# Fitting a nanobody to an archaeal MJ1316 domain

A surface that mixes oily and charged side chains poses a chemical problem: covering the oily groups is favorable, but stripping water from the charged ones is costly. The site studied here, on an archaeal MJ1316 RNA cyclic group end recognition domain-containing protein, set leucines and valines among lysines and acidic residues. The binder was a 119-residue nanobody, numbered sequentially along its chain. Nothing was assayed, and all structures and effects on binding were computed.

Target sequence: MREAPPPVRDVLLKLFWTDKEAFSRCRIVYRSRGSPGDVSSLLGERVVHLGRSFIEAGGLTLPYHRVLKVVLNGKVLWERVRK

Starting nanobody: QVQLVESGGGLVQPGGSLRLSCAASGFTFFYYDMYWVRQAPGKGPEWLSHMRAFFGTTKYTDSVKGRFTISRDNAKNTLYLQMNSLKPDDTAVYYCVAENFFRPELRYWGQGTQVTVSS

In silico complex, binder last:
Amino acid sequence: MREAPPPVRDVLLKLFWTDKEAFSRCRIVYRSRGSPGDVSSLLGERVVHLGRSFIEAGGLTLPYHRVLKVVLNGKVLWERVRK
Amino acid sequence: QVQLVESGGGLVQPGGSLRLSCAASGFTFFYYDMYWVRQAPGKGPEWLSHMRAFFGTTKYTDSVKGRFTISRDNAKNTLYLQMNSLKPDDTAVYYCVAENFFRPELRYWGQGTQVTVSS
């Protein structure tokens, strides 16, 4: 295992407070049973609150453990470690 | 496995120009804040210029603004500092610094390149 990635919440908070343009443009990919491939996504601009355990985005409450990756301009900023 | 190797320093007359290069390996500029820092004899380090992660927005300290330009070539994984209108006060060792945006404890320095501005 190379250097351990920070928790996804830390990645999102760093973007949110340090580079709001990068945050608003990032795509949060998450597990969503019933969607094609059991995956869905939302743009950072939809996020209204980064809570302790969940992301709030216009009627969606998304626990951080459902997040699979965070992508900006086609580049992966964070990805859940697969074992 | 991150490496930064500066080059392009040397002796130049006041009013002259130099272009410094920083060849980087082991990381992608997209995820890193990049800096040029200089240290003159007997002085502390001076952080001259910054190219931010992601979109590459640039900033400069007042002492070099208008004279120095930071840029990069992503294909060559190389950072540059174009230095114009050089003054004796610009005499220093110049360092390239890379700092991971998400993990700022991951900060890397090159070996430095000497710039001497003298008649």
């Amino acid at each position: 295992m190379r250097e351990a990635p920070p928790p996804v919440r830390d990645v999102l908070l760093k973007l949110f407070w340090t580079d709001k343009e990068a945050f608003s443009r990032c795509r949060i990919v998450y597990r969503s049973r019933g969607s094609p491939g059991d995956v869905s996504s939302l743009l950072g601009e939809r996020v209204v609150h980064l809570g302790r355990s969940f992301i709030e985005a216009g009627g969606l409450t998304l626990p951080y453990h459902r997040v699979l990756k965070v992508v900006l301009n086609g580049k992966v900023l964070w990805e859940r470690v697969r074992k | 496995q991150v490496q930064l190797v500066e080059s392009g320093g040397g002796l130049v007359q006041p009013g002259g120009s130099l272009r410094l290069s920083c060849a980087a390996s082991g990381f992608t500029f997209f995820y890193y804040d990049m800096y040029w820092v200089r240290q003159a004899p007997g002085k502390g380090p001076e952080w001259l210029s910054h190219m931010r992660a992601f979109f590459g927005t640039t900033k400069y300290t007042d002492s070099v603004k208008g004279r120095f330009t930071i840029s990069r070539d992503n294909a060559k994984n190389t950072l540059y500092l174009q230095m114009n209108s050089l003054k004796p006060d610009d005499t220093a060792v110049y360092y390239c610094v890379a700092e991971n945006f998400f993990r700022p404890e991951l900060r890397y320095w090159g070996q430095g390149t000497q710039v001497t501005v003298s008649s």

Initially, Phe30 and Tyr31 of the binder's CDR1 loop lay against a target strand bearing Leu72, Lys75, Val76 and Leu77. From CDR2, Phe54 touched target Leu15 and Leu72, Phe55 reached from Leu72 to a target helix, and Arg52 hydrogen-bonded to the backbone of target Thr18. From CDR3, Phe101 and Phe102 covered the helical face around target Lys14 and Leu15. Each mutant was made from, and compared with, the best design so far, called the working design.

## 1. Phe30Tyr/Tyr31Leu

The predicted outcome of Phe30Tyr/Tyr31Leu was a gain in binding. The hydrogen bond to the backbone of target Val76 passed from binder position 31 to the new Tyr30, which kept contact with target Lys75 but left Leu72. Binder Leu31 retained the nonpolar contact with target Leu77, which binder Phe54 now also reached. This division of labor may have suited the strand better, and both changes were kept.

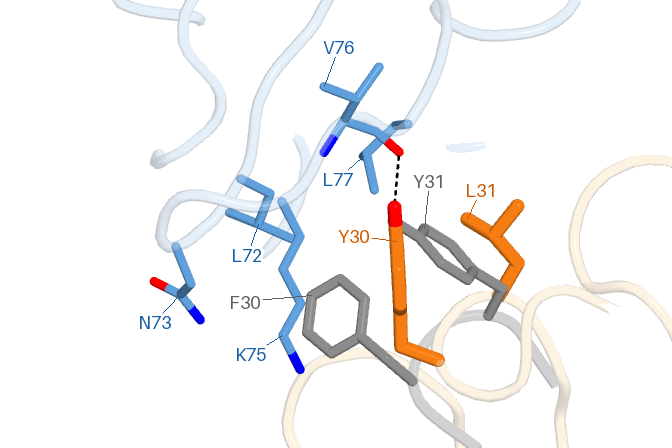
Phe30Tyr/Tyr31Leu near target Lys75, Val76 and Leu77, with old side chains gray, new ones orange and target residues blue. Throughout, dashed lines are the polar contacts of just the one model drawn; the text counts only contacts that most of the models share.

## 2. Tyr30Phe/Phe54Leu/Phe101Met

With Tyr30Phe/Phe54Leu/Phe101Met, the nanobody was expected to bind far less strongly. No reliable bound arrangement emerged. The changes removed the hydroxyl available to target Val76 and the rings that had covered target Leu15, though their separate costs were unknown.

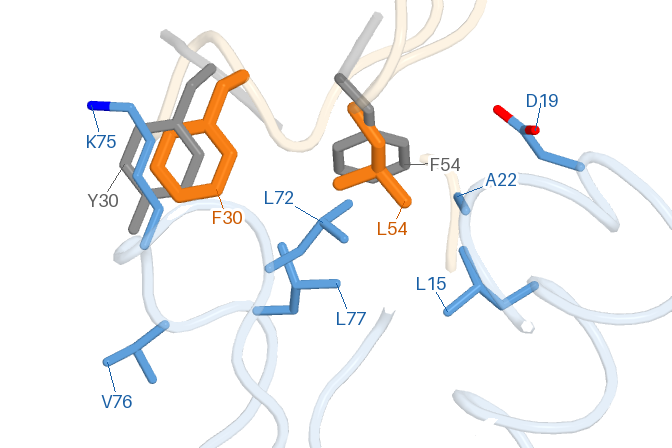
Phe54Leu and Tyr30Phe near target Leu15, Leu72, Val76 and Leu77.

## 3. Asp33Asn/Arg52Gly/Ala53Pro

Predicted binding by the Asp33Asn/Arg52Gly/Ala53Pro mutant surpassed that of the working design. Binder Arg52 had by then only grazed target Thr18 and Asp19, and none of the new residues made lasting contact. The contacts did not explain the gain, although glycine beside proline could have reshaped CDR2. All three changes were carried forward.

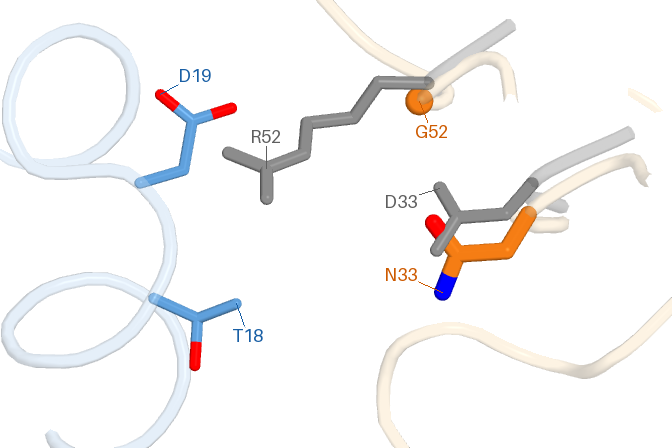
Arg52Gly and Asp33Asn with target Thr18 and Asp19.

## 4. Pro53Val/Asn100Glu

The computed outcome of Pro53Val/Asn100Glu was a large loss of binding. Neither position held the target before or after, and binder Phe54 even added a contact with target Asp19. The cause was perhaps indirect, such as a looser CDR2 or an unwelcome charge in CDR3.

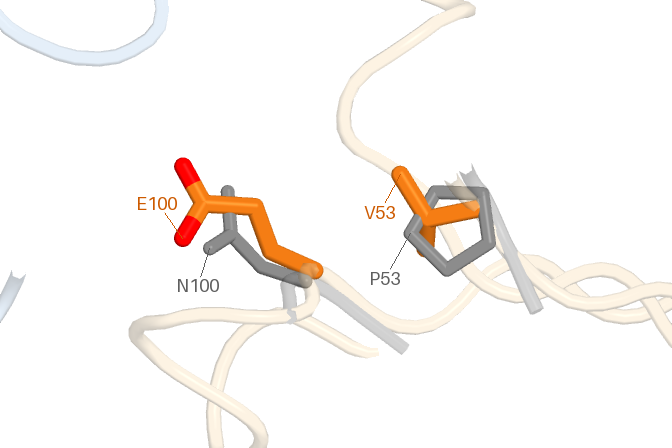
Pro53Val/Asn100Glu, with no target residue close enough to draw.

## 5. Thr28Asp/Glu105Ser/Leu106Arg

Given Thr28Asp/Glu105Ser/Leu106Arg, the nanobody was predicted to bind about as strongly as before. Binder position 106 lost a glancing contact with target Glu3, while the other two stayed off the interface. The backbone of binder Phe55 and Gly56 gained hydrogen bonds to target Asp19, without evident net benefit. The working design stood.

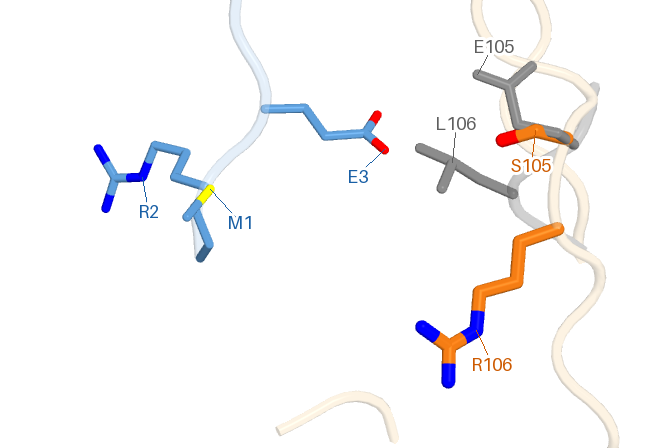
Leu106Arg and Glu105Ser near target Met1, Arg2 and Glu3.

## 6. Thr28Asp/Asn100His/Glu105Ser

Modelled binding by the Thr28Asp/Asn100His/Glu105Ser mutant exceeded that of the working design. None of these residues touched the target consistently, but the backbone bonds to target Asp19 reappeared. Because mutant 5 shared those bonds, they alone could not explain the gain. The difference lay in introducing binder His100, retaining Leu106, or both. This mutant became the working design.

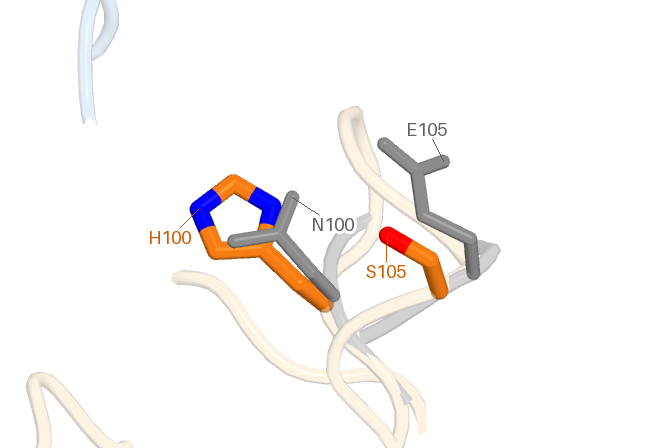
Glu105Ser and Asn100His, with no target residue within drawing range.

## 7. Leu31Ile/Phe101Val/Arg103Lys

The predicted result of Leu31Ile/Phe101Val/Arg103Lys was a steep fall in binding. Binder Leu31 had rested against target Leu77, Phe101 against Lys14 and Leu15, and Arg103 against Pro6. The mutant could not be placed with confidence. The changes preserved polarity and charge but altered shape, and valine in particular may have lacked the reach of a ring.

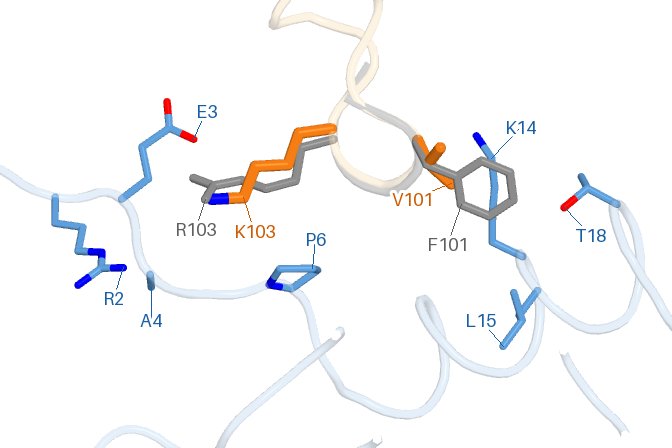
Arg103Lys and Phe101Val near target Pro6, Lys14 and Leu15.

## 8. Phe54Tyr/Arg103Gly

Carrying Phe54Tyr/Arg103Gly, the nanobody was expected to bind much more weakly. Its position on the target became uncertain. Binder Phe54 had sat among target Leu15, Ala22, Leu72 and Leu77, whose side chains offered a hydroxyl no partner. Glycine also removed the side chain that had met target Pro6, so either change could have been responsible.

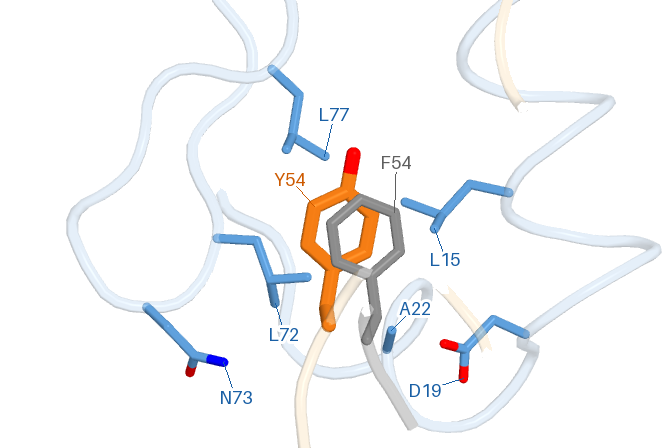
Phe54Tyr amid target Leu15, Ala22, Leu72 and Leu77.

## 9. Met34Glu/Gly52Phe

Predicted binding by the Met34Glu/Gly52Phe mutant trailed far behind that of the working design. Neither position engaged the target, yet the backbone bonds to target Asp19 vanished, and binder Phe101 left target Leu15. Binder Tyr30 did gain contact with target Leu77. Position 34 usually faces a nanobody's core, so a charge there, or bulk at 52, may have displaced the loops.

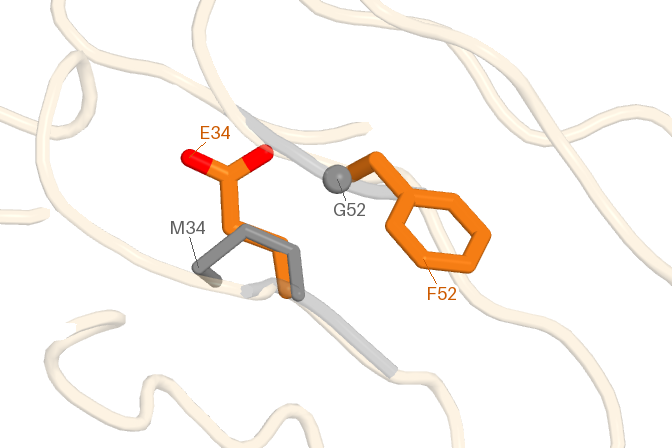
Gly52Phe and Met34Glu, with no target residue near enough to show.

## 10. Phe54His

The modelled outcome of Phe54His was a large loss of binding. No dependable complex was found, and here a single change was responsible. Histidine kept a flat ring, but a smaller, polar one, probably ill suited to the target leucines that had surrounded phenylalanine.

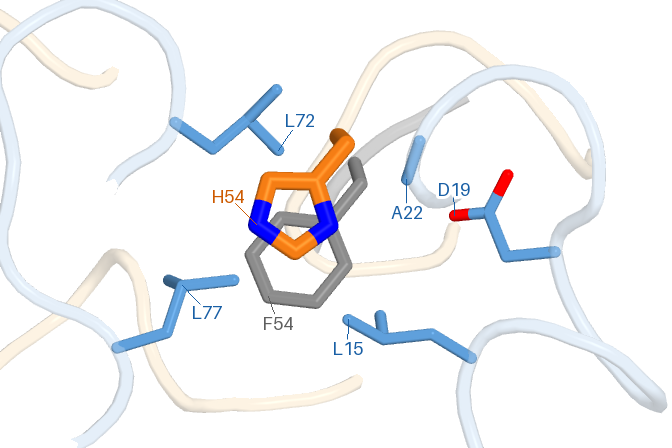
Phe54His among target Leu15, Ala22, Leu72 and Leu77.

## 11. Tyr30Leu/Leu31Glu/Phe54Gln

With Tyr30Leu/Leu31Glu/Phe54Gln, the nanobody was predicted to bind far less tightly. It again lacked a credible placement. Leucine could not supply tyrosine's hydrogen bond to target Val76, while glutamate and glutamine replaced nonpolar partners of target Leu77. Any of these mismatches might have sufficed.

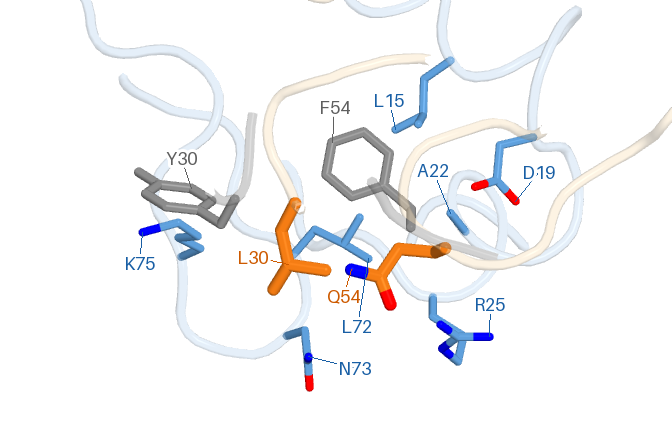
Phe54Gln and Tyr30Leu near target Leu15, Leu72 and Lys75.

## 12. Phe102Tyr/Arg103Phe

Computed binding by the Phe102Tyr/Arg103Phe mutant fell well below that of the working design. Binder Phe102 had touched target Val11, Lys14, Leu15 and Leu77. Tyrosine kept only Lys14 of these and turned toward Pro6 and Asp10, as though its hydroxyl avoided the oily patch.

Binder Phe103 met target Pro5 as well as Pro6, and binder Phe101 picked up target Val11, but the bond from binder Gly56 to target Asp19 disappeared. The new contacts apparently did not compensate.

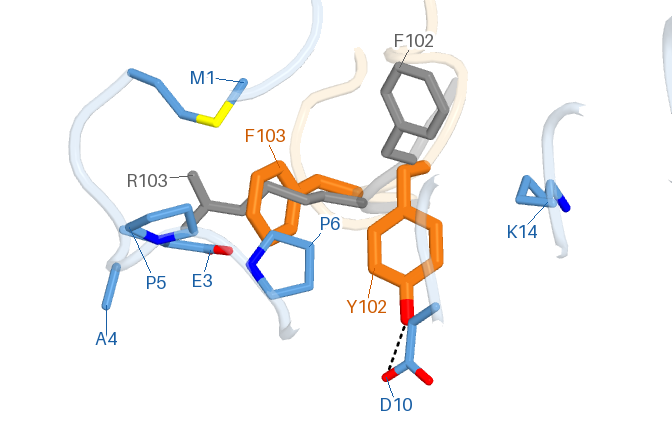
Phe102Tyr/Arg103Phe near target Pro5, Pro6, Asp10 and Lys14.

## 13. Phe54Leu/Phe55Arg/Phe101Tyr

The expected outcome of Phe54Leu/Phe55Arg/Phe101Tyr was a sharp drop in binding. Binder Leu54 merely brushed target Leu15 and Asp19. Binder Arg55 formed a salt bridge with Asp19 but abandoned target Glu21, Ala22, Arg25 and Leu72, and the backbone bonds to Asp19 were lost. Binder Tyr101 hydrogen-bonded to target Lys14 and Thr18 but left Leu15. Polar gains seemed a poor exchange for nonpolar coverage.

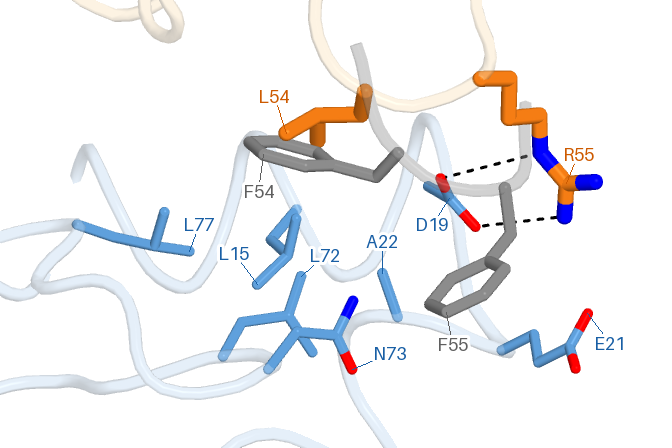
Phe55Arg and Phe54Leu near target Leu15, Asp19, Ala22 and Leu72.

## 14. Pro53Gly/Thr57Ile/Leu106Arg

Altered by Pro53Gly/Thr57Ile/Leu106Arg, the nanobody was predicted to bind far more weakly. No trustworthy complex resulted, although none of these positions had maintained contact with the target. Mutant 5 had accommodated Leu106Arg, which cast suspicion on the CDR2 changes. As in mutant 4, losing proline may have loosened that loop.

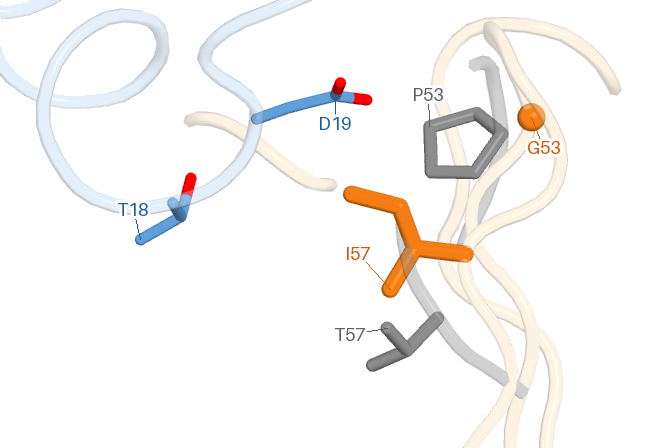
Thr57Ile and Pro53Gly with target Thr18 and Asp19.

## 15. Phe55Tyr

Predicted binding by the Phe55Tyr mutant surpassed that of the working design. The ring kept its contacts with target Glu21, Ala22, Arg25 and Leu72, and the backbone stayed bonded to Asp19. Tyrosine added a hydrogen bond to target Asn73. The hydroxyl probably helped because it found a partner without displacing the ring, and the change was kept.

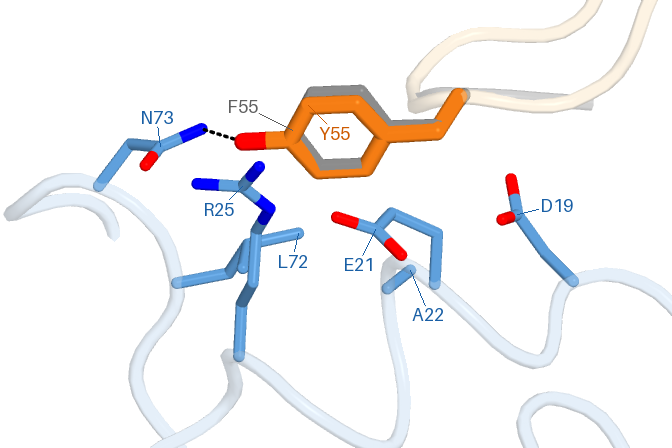
Phe55Tyr near target Glu21, Ala22, Arg25, Leu72 and Asn73.

## 16. Phe54Trp

The computed outcome of Phe54Trp was a large loss of binding. The mutant had no well-defined bound position. Tryptophan was probably too bulky for the space among target Leu15, Ala22, Leu72 and Leu77. Together with the histidine result, this suggested that aromaticity alone was insufficient there.

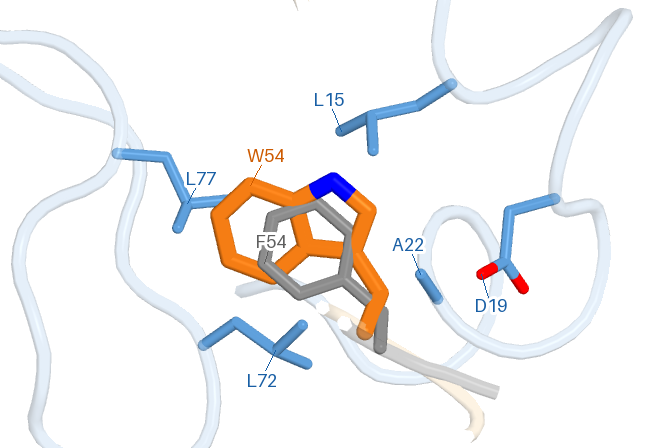
Phe54Trp laid onto the earlier design's pose, with target Leu15, Ala22, Leu72 and Leu77.

## The resulting design

The best design was mutant 15, which accumulated the changes of mutants 1, 3, 6 and 15. It was predicted to bind far better than the starting nanobody, with a confidently modelled interface.

Final sequence: QVQLVESGGGLVQPGGSLRLSCAASGFDFYLYNMYWVRQAPGKGPEWLSHMGPFYGTTKYTDSVKGRFTISRDNAKNTLYLQMNSLKPDDTAVYYCVAEHFFRPSLRYWGQGTQVTVSS

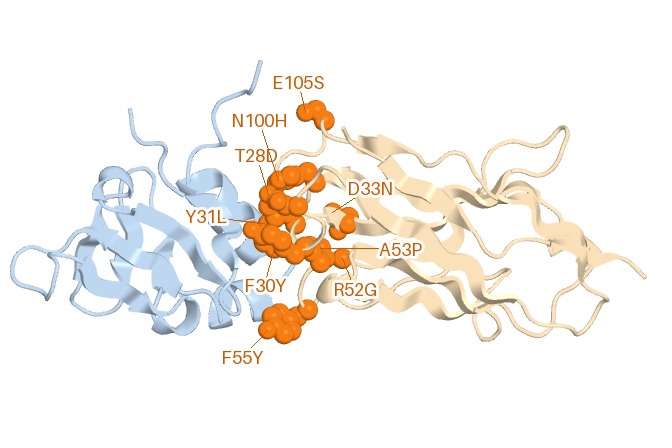
The final complex, with the target pale blue, the binder pale orange and side chains differing from the start as orange spheres.

## What this target wanted

The predictions favored phenylalanine at binder position 54, among target Leu15, Ala22, Leu72 and Leu77. Histidine and tryptophan each lowered predicted binding sharply on their own, and leucine, tyrosine and glutamine did so alongside other changes. With less direct evidence, the predictions favored binder Phe101 and Phe102 over target Lys14 and Leu15, Leu31 against Leu77, and Arg103 against Pro6, where it finally also bonded to the Glu3 backbone.

Hydroxyls were favored where a partner awaited and the ring stayed on the target: binder Tyr30 at the target Val76 backbone, and Tyr55 at target Asn73. Behind the interface, the favored designs retained binder Gly52, Pro53 and His100, although none was tested alone. The predictions argued against making the central nonpolar contacts polar, resizing the ring at position 54, or trading broad ring contact for a salt bridge.